A glutamate sits in the middle of a β-strand on large ribosomal subunit protein bL21 from Porphyromonas gingivalis, with more acidic residues in the loops at either end. That stretch is the site for the nanobody varied here. All the structures and binding outcomes that follow come from computation, and none has been measured.

The target sequence is: MYVIVDIQGQQMKVEQGRRLFVHHIKDVESGASVEFDKVLLVDNNGAITVGSPLVEGAKVVCEVLTPLVKGDKVLIFHKKRRKGYRKLNGHRQQFTEILVKEVVA

The starting nanobody is: QVQLVESGGALVQPGGSLRLSCAASGFLSSFSAMRWYRQAPGKEREWVAGIRIRNGETSYEDSVEGRFTISRDDARNTVYLQMNSLKPEDTAVYYCAAQRRLSGDMSRVYWGQGTQVTVSS

Numbering runs sequentially along each chain, without an antibody scheme. The central glutamate is the target's E35, and the binder's CDR3 lies alongside it, with S107 and V109 making backbone hydrogen bonds to the backbone of target E35 and S33, respectively. Binder M106 rests on target I25 and F36, while binder R101 and R108 form salt bridges with target D37 and E29. Each candidate is one mutation of the incumbent, the best design so far, and is judged against it.

L102V, in CDR3, leaves computed binding about where it was. The leucine only grazes target I25 and V28, and the shorter valine makes no lasting contact, although binder R108 now settles against V28. There seems to be little to lose by trimming this side chain. The starting design remains the incumbent.

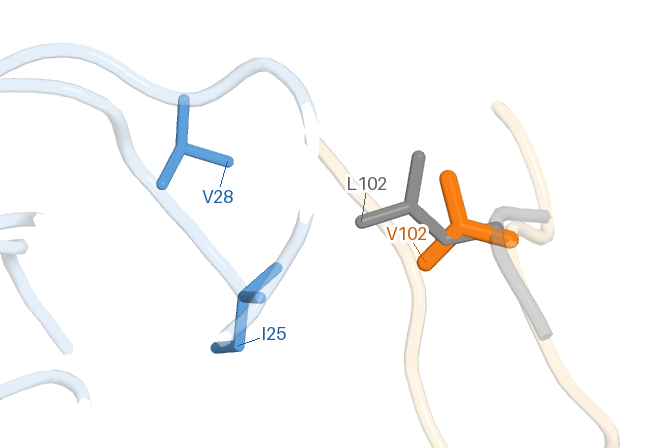
L102V beside target I25 and V28, with the old side chain in gray, the new one in orange and the target's residues in blue. Only one of the repeated predictions is pictured each time, with dashes for its possible hydrogen bonds; only those that persist from model to model count as bonds in the text.

With R108H, also in CDR3, the nanobody is predicted to bind more weakly. Arginine reaches into an acidic target loop, pairing with E29 and hydrogen bonding to the backbone of D27. Histidine is shorter and mostly uncharged, so it probably cannot do the same, but this candidate has no reliable pose in which to check.

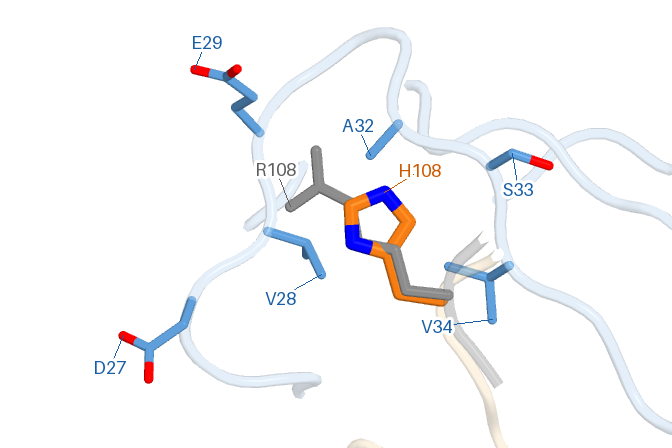
R108H with target D27, V28, E29 and the strand from A32 to V34.

S107W puts a large ring into CDR3, and predicted binding is essentially unchanged. The backbone bond to target E35 survives, and the tryptophan lies across E35 and D37, hydrogen bonding to the latter. Meanwhile binder R101 loses its salt bridge to D37. The gain and the loss may simply cancel, and serine stays.

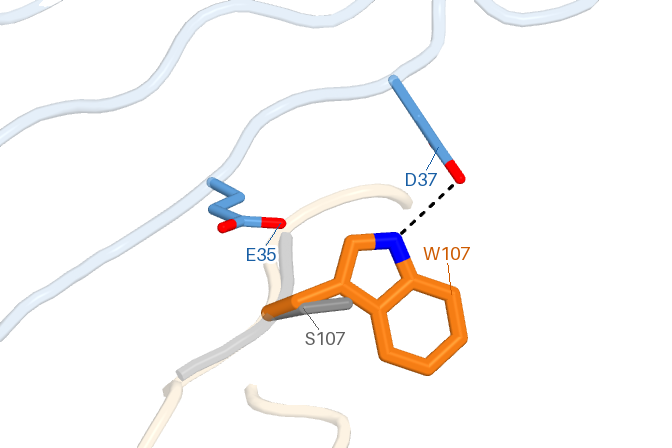
S107W next to target E35 and D37.

S107D, at the same position, sends computed binding sharply down. Serine's contact with target E35 is through the backbone, which aspartate could in principle keep, but the mutation would put a carboxylate near both E35 and D37. Repulsion is the likely explanation, though the candidate cannot be placed with confidence.

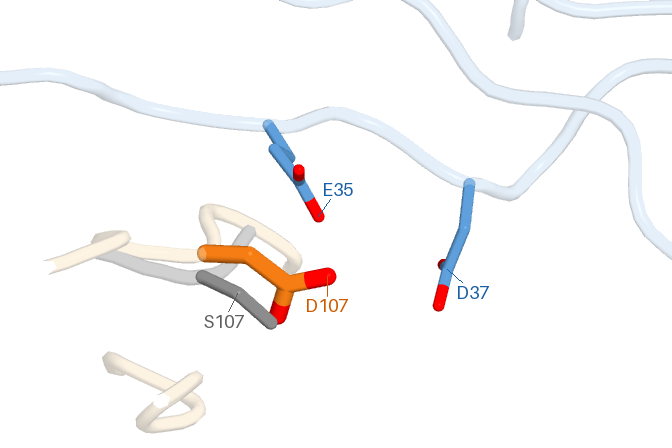
S107D laid onto the earlier design's pose, with target E35 and D37.

The R108Q candidate is predicted to bind more weakly than the incumbent. Glutamine can donate hydrogen bonds, but it has no charge with which to replace arginine's salt bridge to target E29. Its placement is uncertain, so it is only an inference that a neutral polar group offers this loop too little.

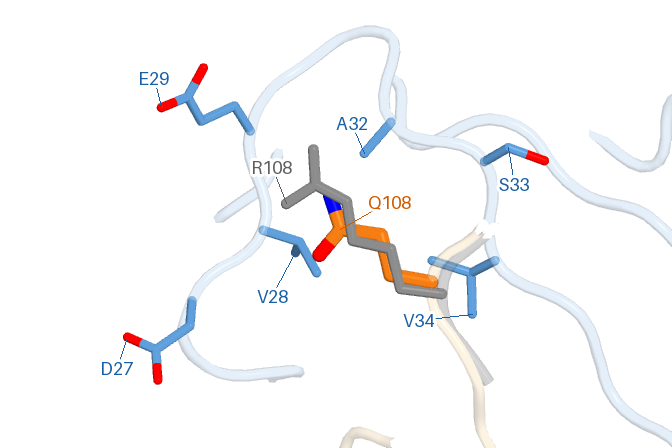
R108Q among target D27, V28, E29, A32, S33 and V34.

Computed binding goes down with R101S. In the incumbent this CDR3 arginine pairs with target D37, just past the end of the strand, and serine has neither the reach nor the charge for that. No dependable pose emerges, but removing a positive charge that faces such an acidic surface is a plausible cost.

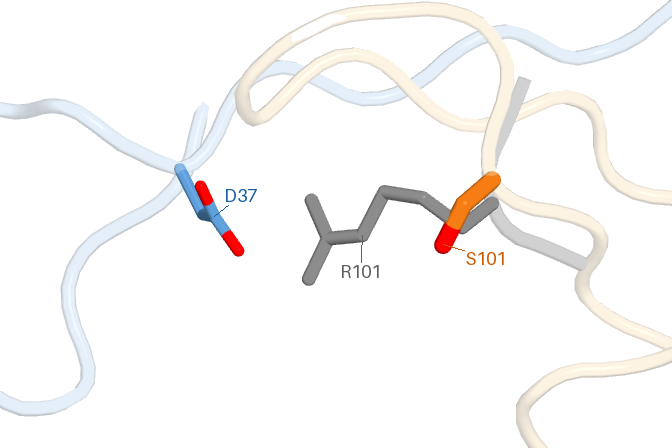
R101S and target D37.

V109Y, near the end of CDR3, is predicted to bind far more weakly. Valine pairs its backbone with target S33 and fits its side chain against E35. Small and β-branched, it suits an extended chain lying close to its partner. A tyrosine ring may be too bulky to let the two backbones meet, although the modelled complex is too uncertain to show a clash.

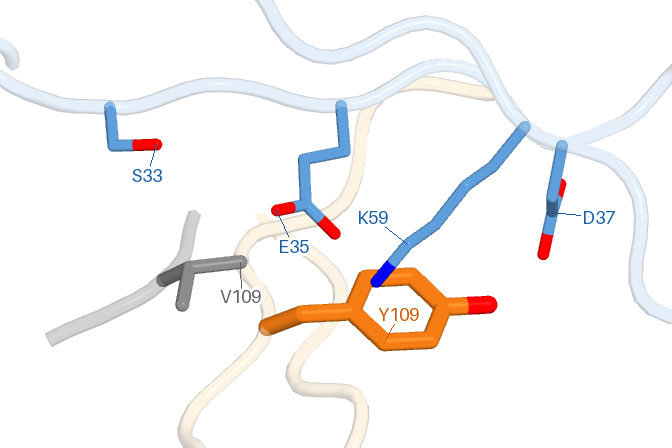
V109Y with target S33, E35, D37 and K59.

R108L makes no appreciable difference to computed binding. Both the salt bridge to target E29 and the hydrogen bond to D27 disappear, and leucine leans on target V28 instead. A positive charge is therefore dispensable here in the predictions. Hydrophobic contact apparently compensates, in a way that the more polar histidine and glutamine may not. The incumbent keeps its arginine.

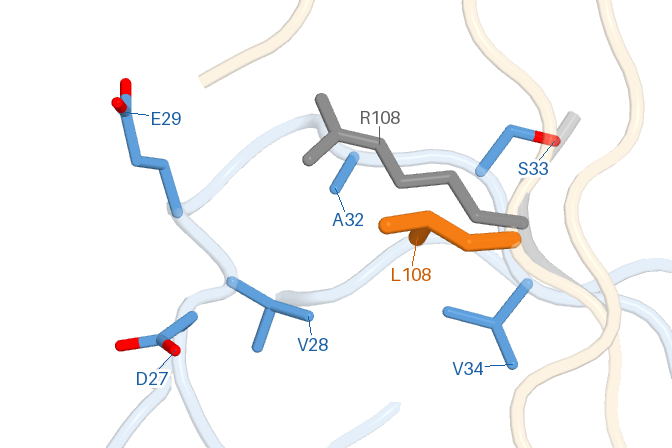
R108L beside target D27 to E29 and A32 to V34.

With G104P, in the middle of CDR3, computed binding goes up. Glycine has no persistent contact with the target, and proline only brushes D37 and K38, which hardly accounts for the gain. Proline restricts the backbone where glycine leaves it free, so it may hold the loop nearer its bound shape. This candidate becomes the incumbent.

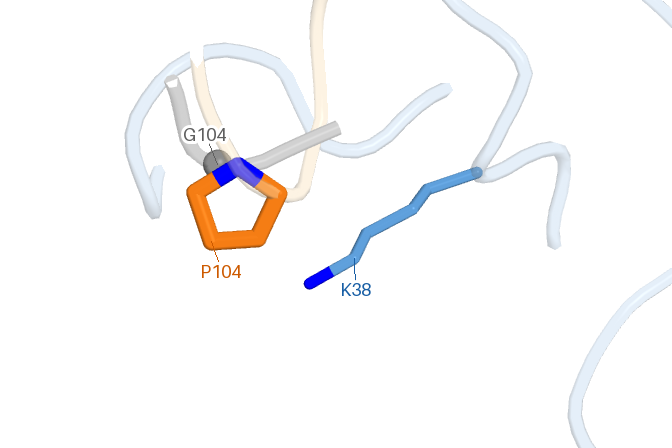
G104P near target K38.

Adding Q99I, early in CDR3, gives a candidate predicted to bind more tightly. The glutamine hydrogen bonds to target E35 in the starting design, but in the incumbent it only skims that residue, as does the isoleucine. The differences appear elsewhere: binder V109 now presses against target S33, and framework W111 gains a hydrogen bond to the same serine. A β-branched residue at the base of the loop may help seat its neighbours on the strand. Q99I is carried forward with G104P.

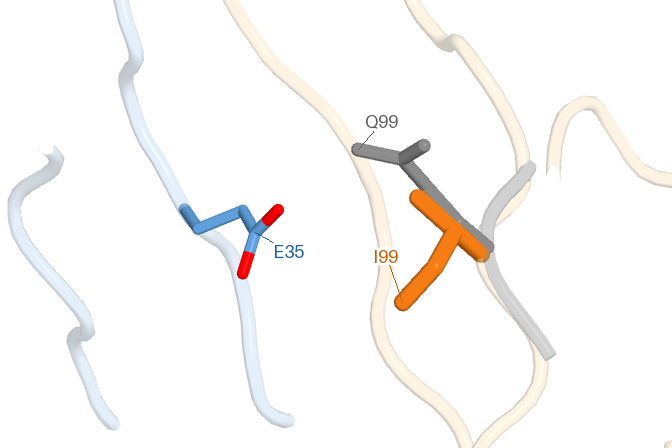
Q99I beside target E35.

R35Y, in the binder's CDR1, takes computed binding a long way down. This arginine lies near target K59, a like charge, but in the incumbent it also forms a salt bridge with target E35. Tyrosine would remove the repulsion and the attraction together. The result suggests that the attraction matters more, though there is no trustworthy pose to confirm it.

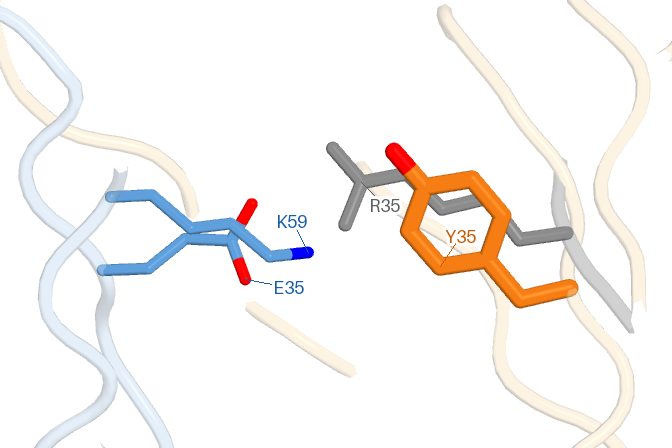
Binder mutation R35Y with target E35 and K59.

The D105H candidate, changed in CDR3, is predicted to bind more tightly. Aspartate hydrogen bonds to the backbone of target Q8 and lies against K38. Histidine keeps the K38 contact and trades Q8 for target D37, making a backbone-to-backbone hydrogen bond there as well as a further hydrogen bond. This extends the main-chain pairing and removes a negative charge from an acidic neighbourhood. Those benefits seem to outweigh the loss of binder R101's salt bridge to D37 and the approach of framework E44 to the target's like-charged E102. D105H joins the incumbent.

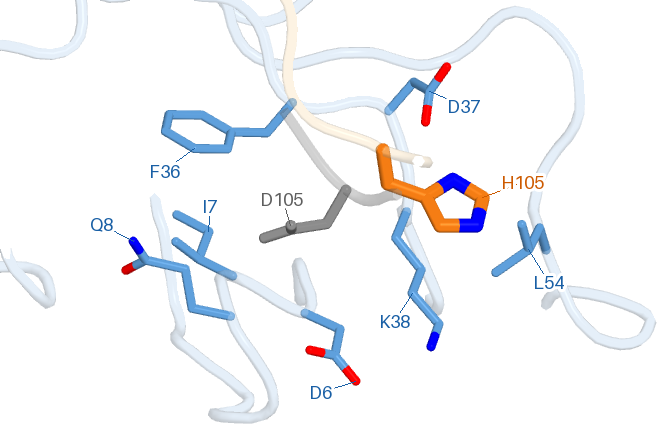
D105H among target residues including Q8, F36, D37, K38 and L54.

Computed binding goes down with S107E. The backbone bond to target E35 holds, but the new carboxylate sits close to that of E35. Other contacts give way too: binder R35 loses its salt bridge to E35, R108 its hydrogen bond to target D27, and V109 its packing against target S33. Since aspartate also fares badly here and tryptophan is tolerated, charge is a likelier culprit than size.

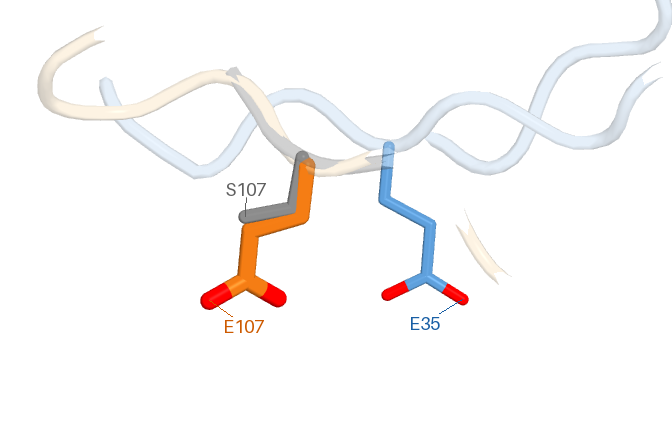
S107E next to target E35.

R108K is predicted to bind about as well as the incumbent. Lysine preserves the salt bridge to target E29 and the hydrogen bond to the D27 backbone, giving up only the contact that arginine now makes with target A32. One long, positive side chain appears to stand in for the other, and the incumbent is unchanged.

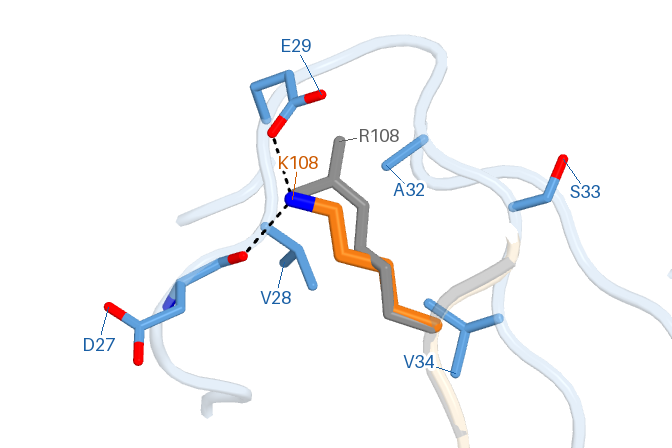
R108K with target residues including D27, E29 and A32.

With R108Y, computed binding holds level. The ring lies on target V28 and A32, and a hydrogen bond to E29 replaces the salt bridge, while the bond to D27 is lost. As with leucine, nonpolar contact seems to make up for the missing charge without improving on it, so arginine is retained.

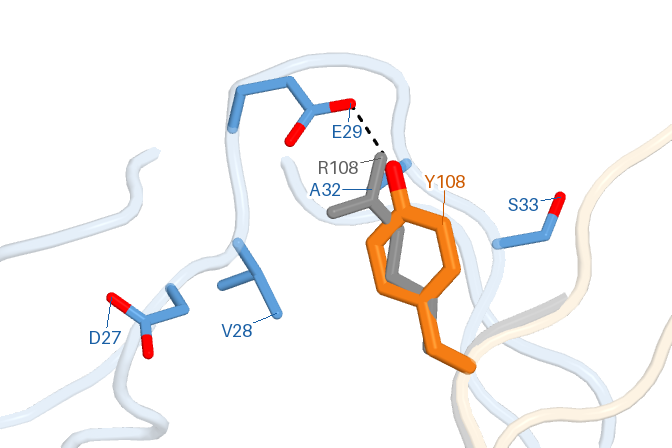
R108Y beside target D27, V28, E29, A32 and S33.

R35N, back in CDR1, is predicted to bind much more weakly. Asparagine is short and neutral and cannot reproduce the salt bridge with target E35, and how this candidate would dock is unclear. A large aromatic and a small amide both do poorly here, which points to the loss of arginine's charge and reach as the shared cause.

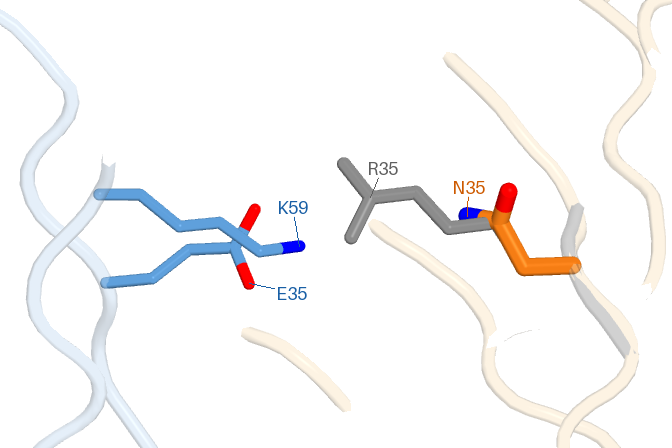
R35N laid onto the earlier design's pose, with target E35 and K59.

L102Y, in CDR3, brings computed binding down. Where leucine makes only glancing contact with target I25 and V28, tyrosine packs against both and hydrogen bonds to the backbone of target K26 and D27. These contacts do not explain the result, and they show that a fuller-looking interface need not be predicted to bind better. Leucine stays.

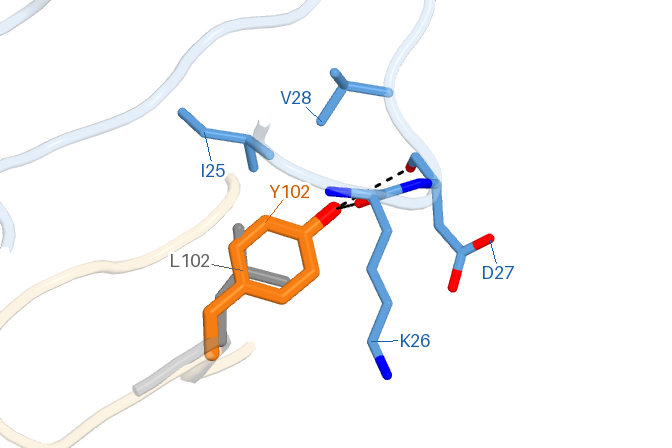
L102Y with target I25, K26, D27 and V28.

The best design overall carries Q99I, G104P and D105H, and is predicted to bind far more tightly than the start, with moderate confidence in the modelled interface.

Its sequence is: QVQLVESGGALVQPGGSLRLSCAASGFLSSFSAMRWYRQAPGKEREWVAGIRIRNGETSYEDSVEGRFTISRDDARNTVYLQMNSLKPEDTAVYYCAAIRRLSPHMSRVYWGQGTQVTVSS

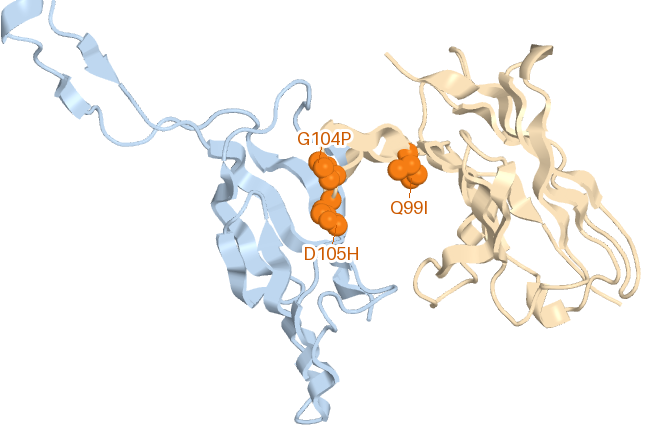
The whole final complex, with the target in pale blue, the binder in pale orange and the side chains that differ from the start as orange spheres.

What the predictions favor against this target is a CDR3 that pairs its backbone along the acidic stretch, with binder H105, S107 and V109 facing target D37, E35 and S33. Histidine does better than aspartate at binder position 105, a neutral side chain suits 107 whether small or large, and 109 does far better with compact valine than with tyrosine. Binder M106 covers target I25, V34 and F36, and W111 hydrogen bonds to target S33, though neither is varied here. Proline at 104 and isoleucine at 99 help while scarcely touching the target, perhaps by shaping the loop.

Around that pairing, the predictions favor arginine at binder position 35, opposite target E35, even with target K59 nearby. Binder position 108 takes either a long positive side chain that reaches target E29 or a hydrophobic one that rests on V28. Arginine is preferred to serine at 101 in the starting design, although its salt bridge is absent from the final one. The binder changes to avoid are an acid at 107, tyrosine at 109 or 102, histidine or glutamine at 108, and a neutral replacement for R35.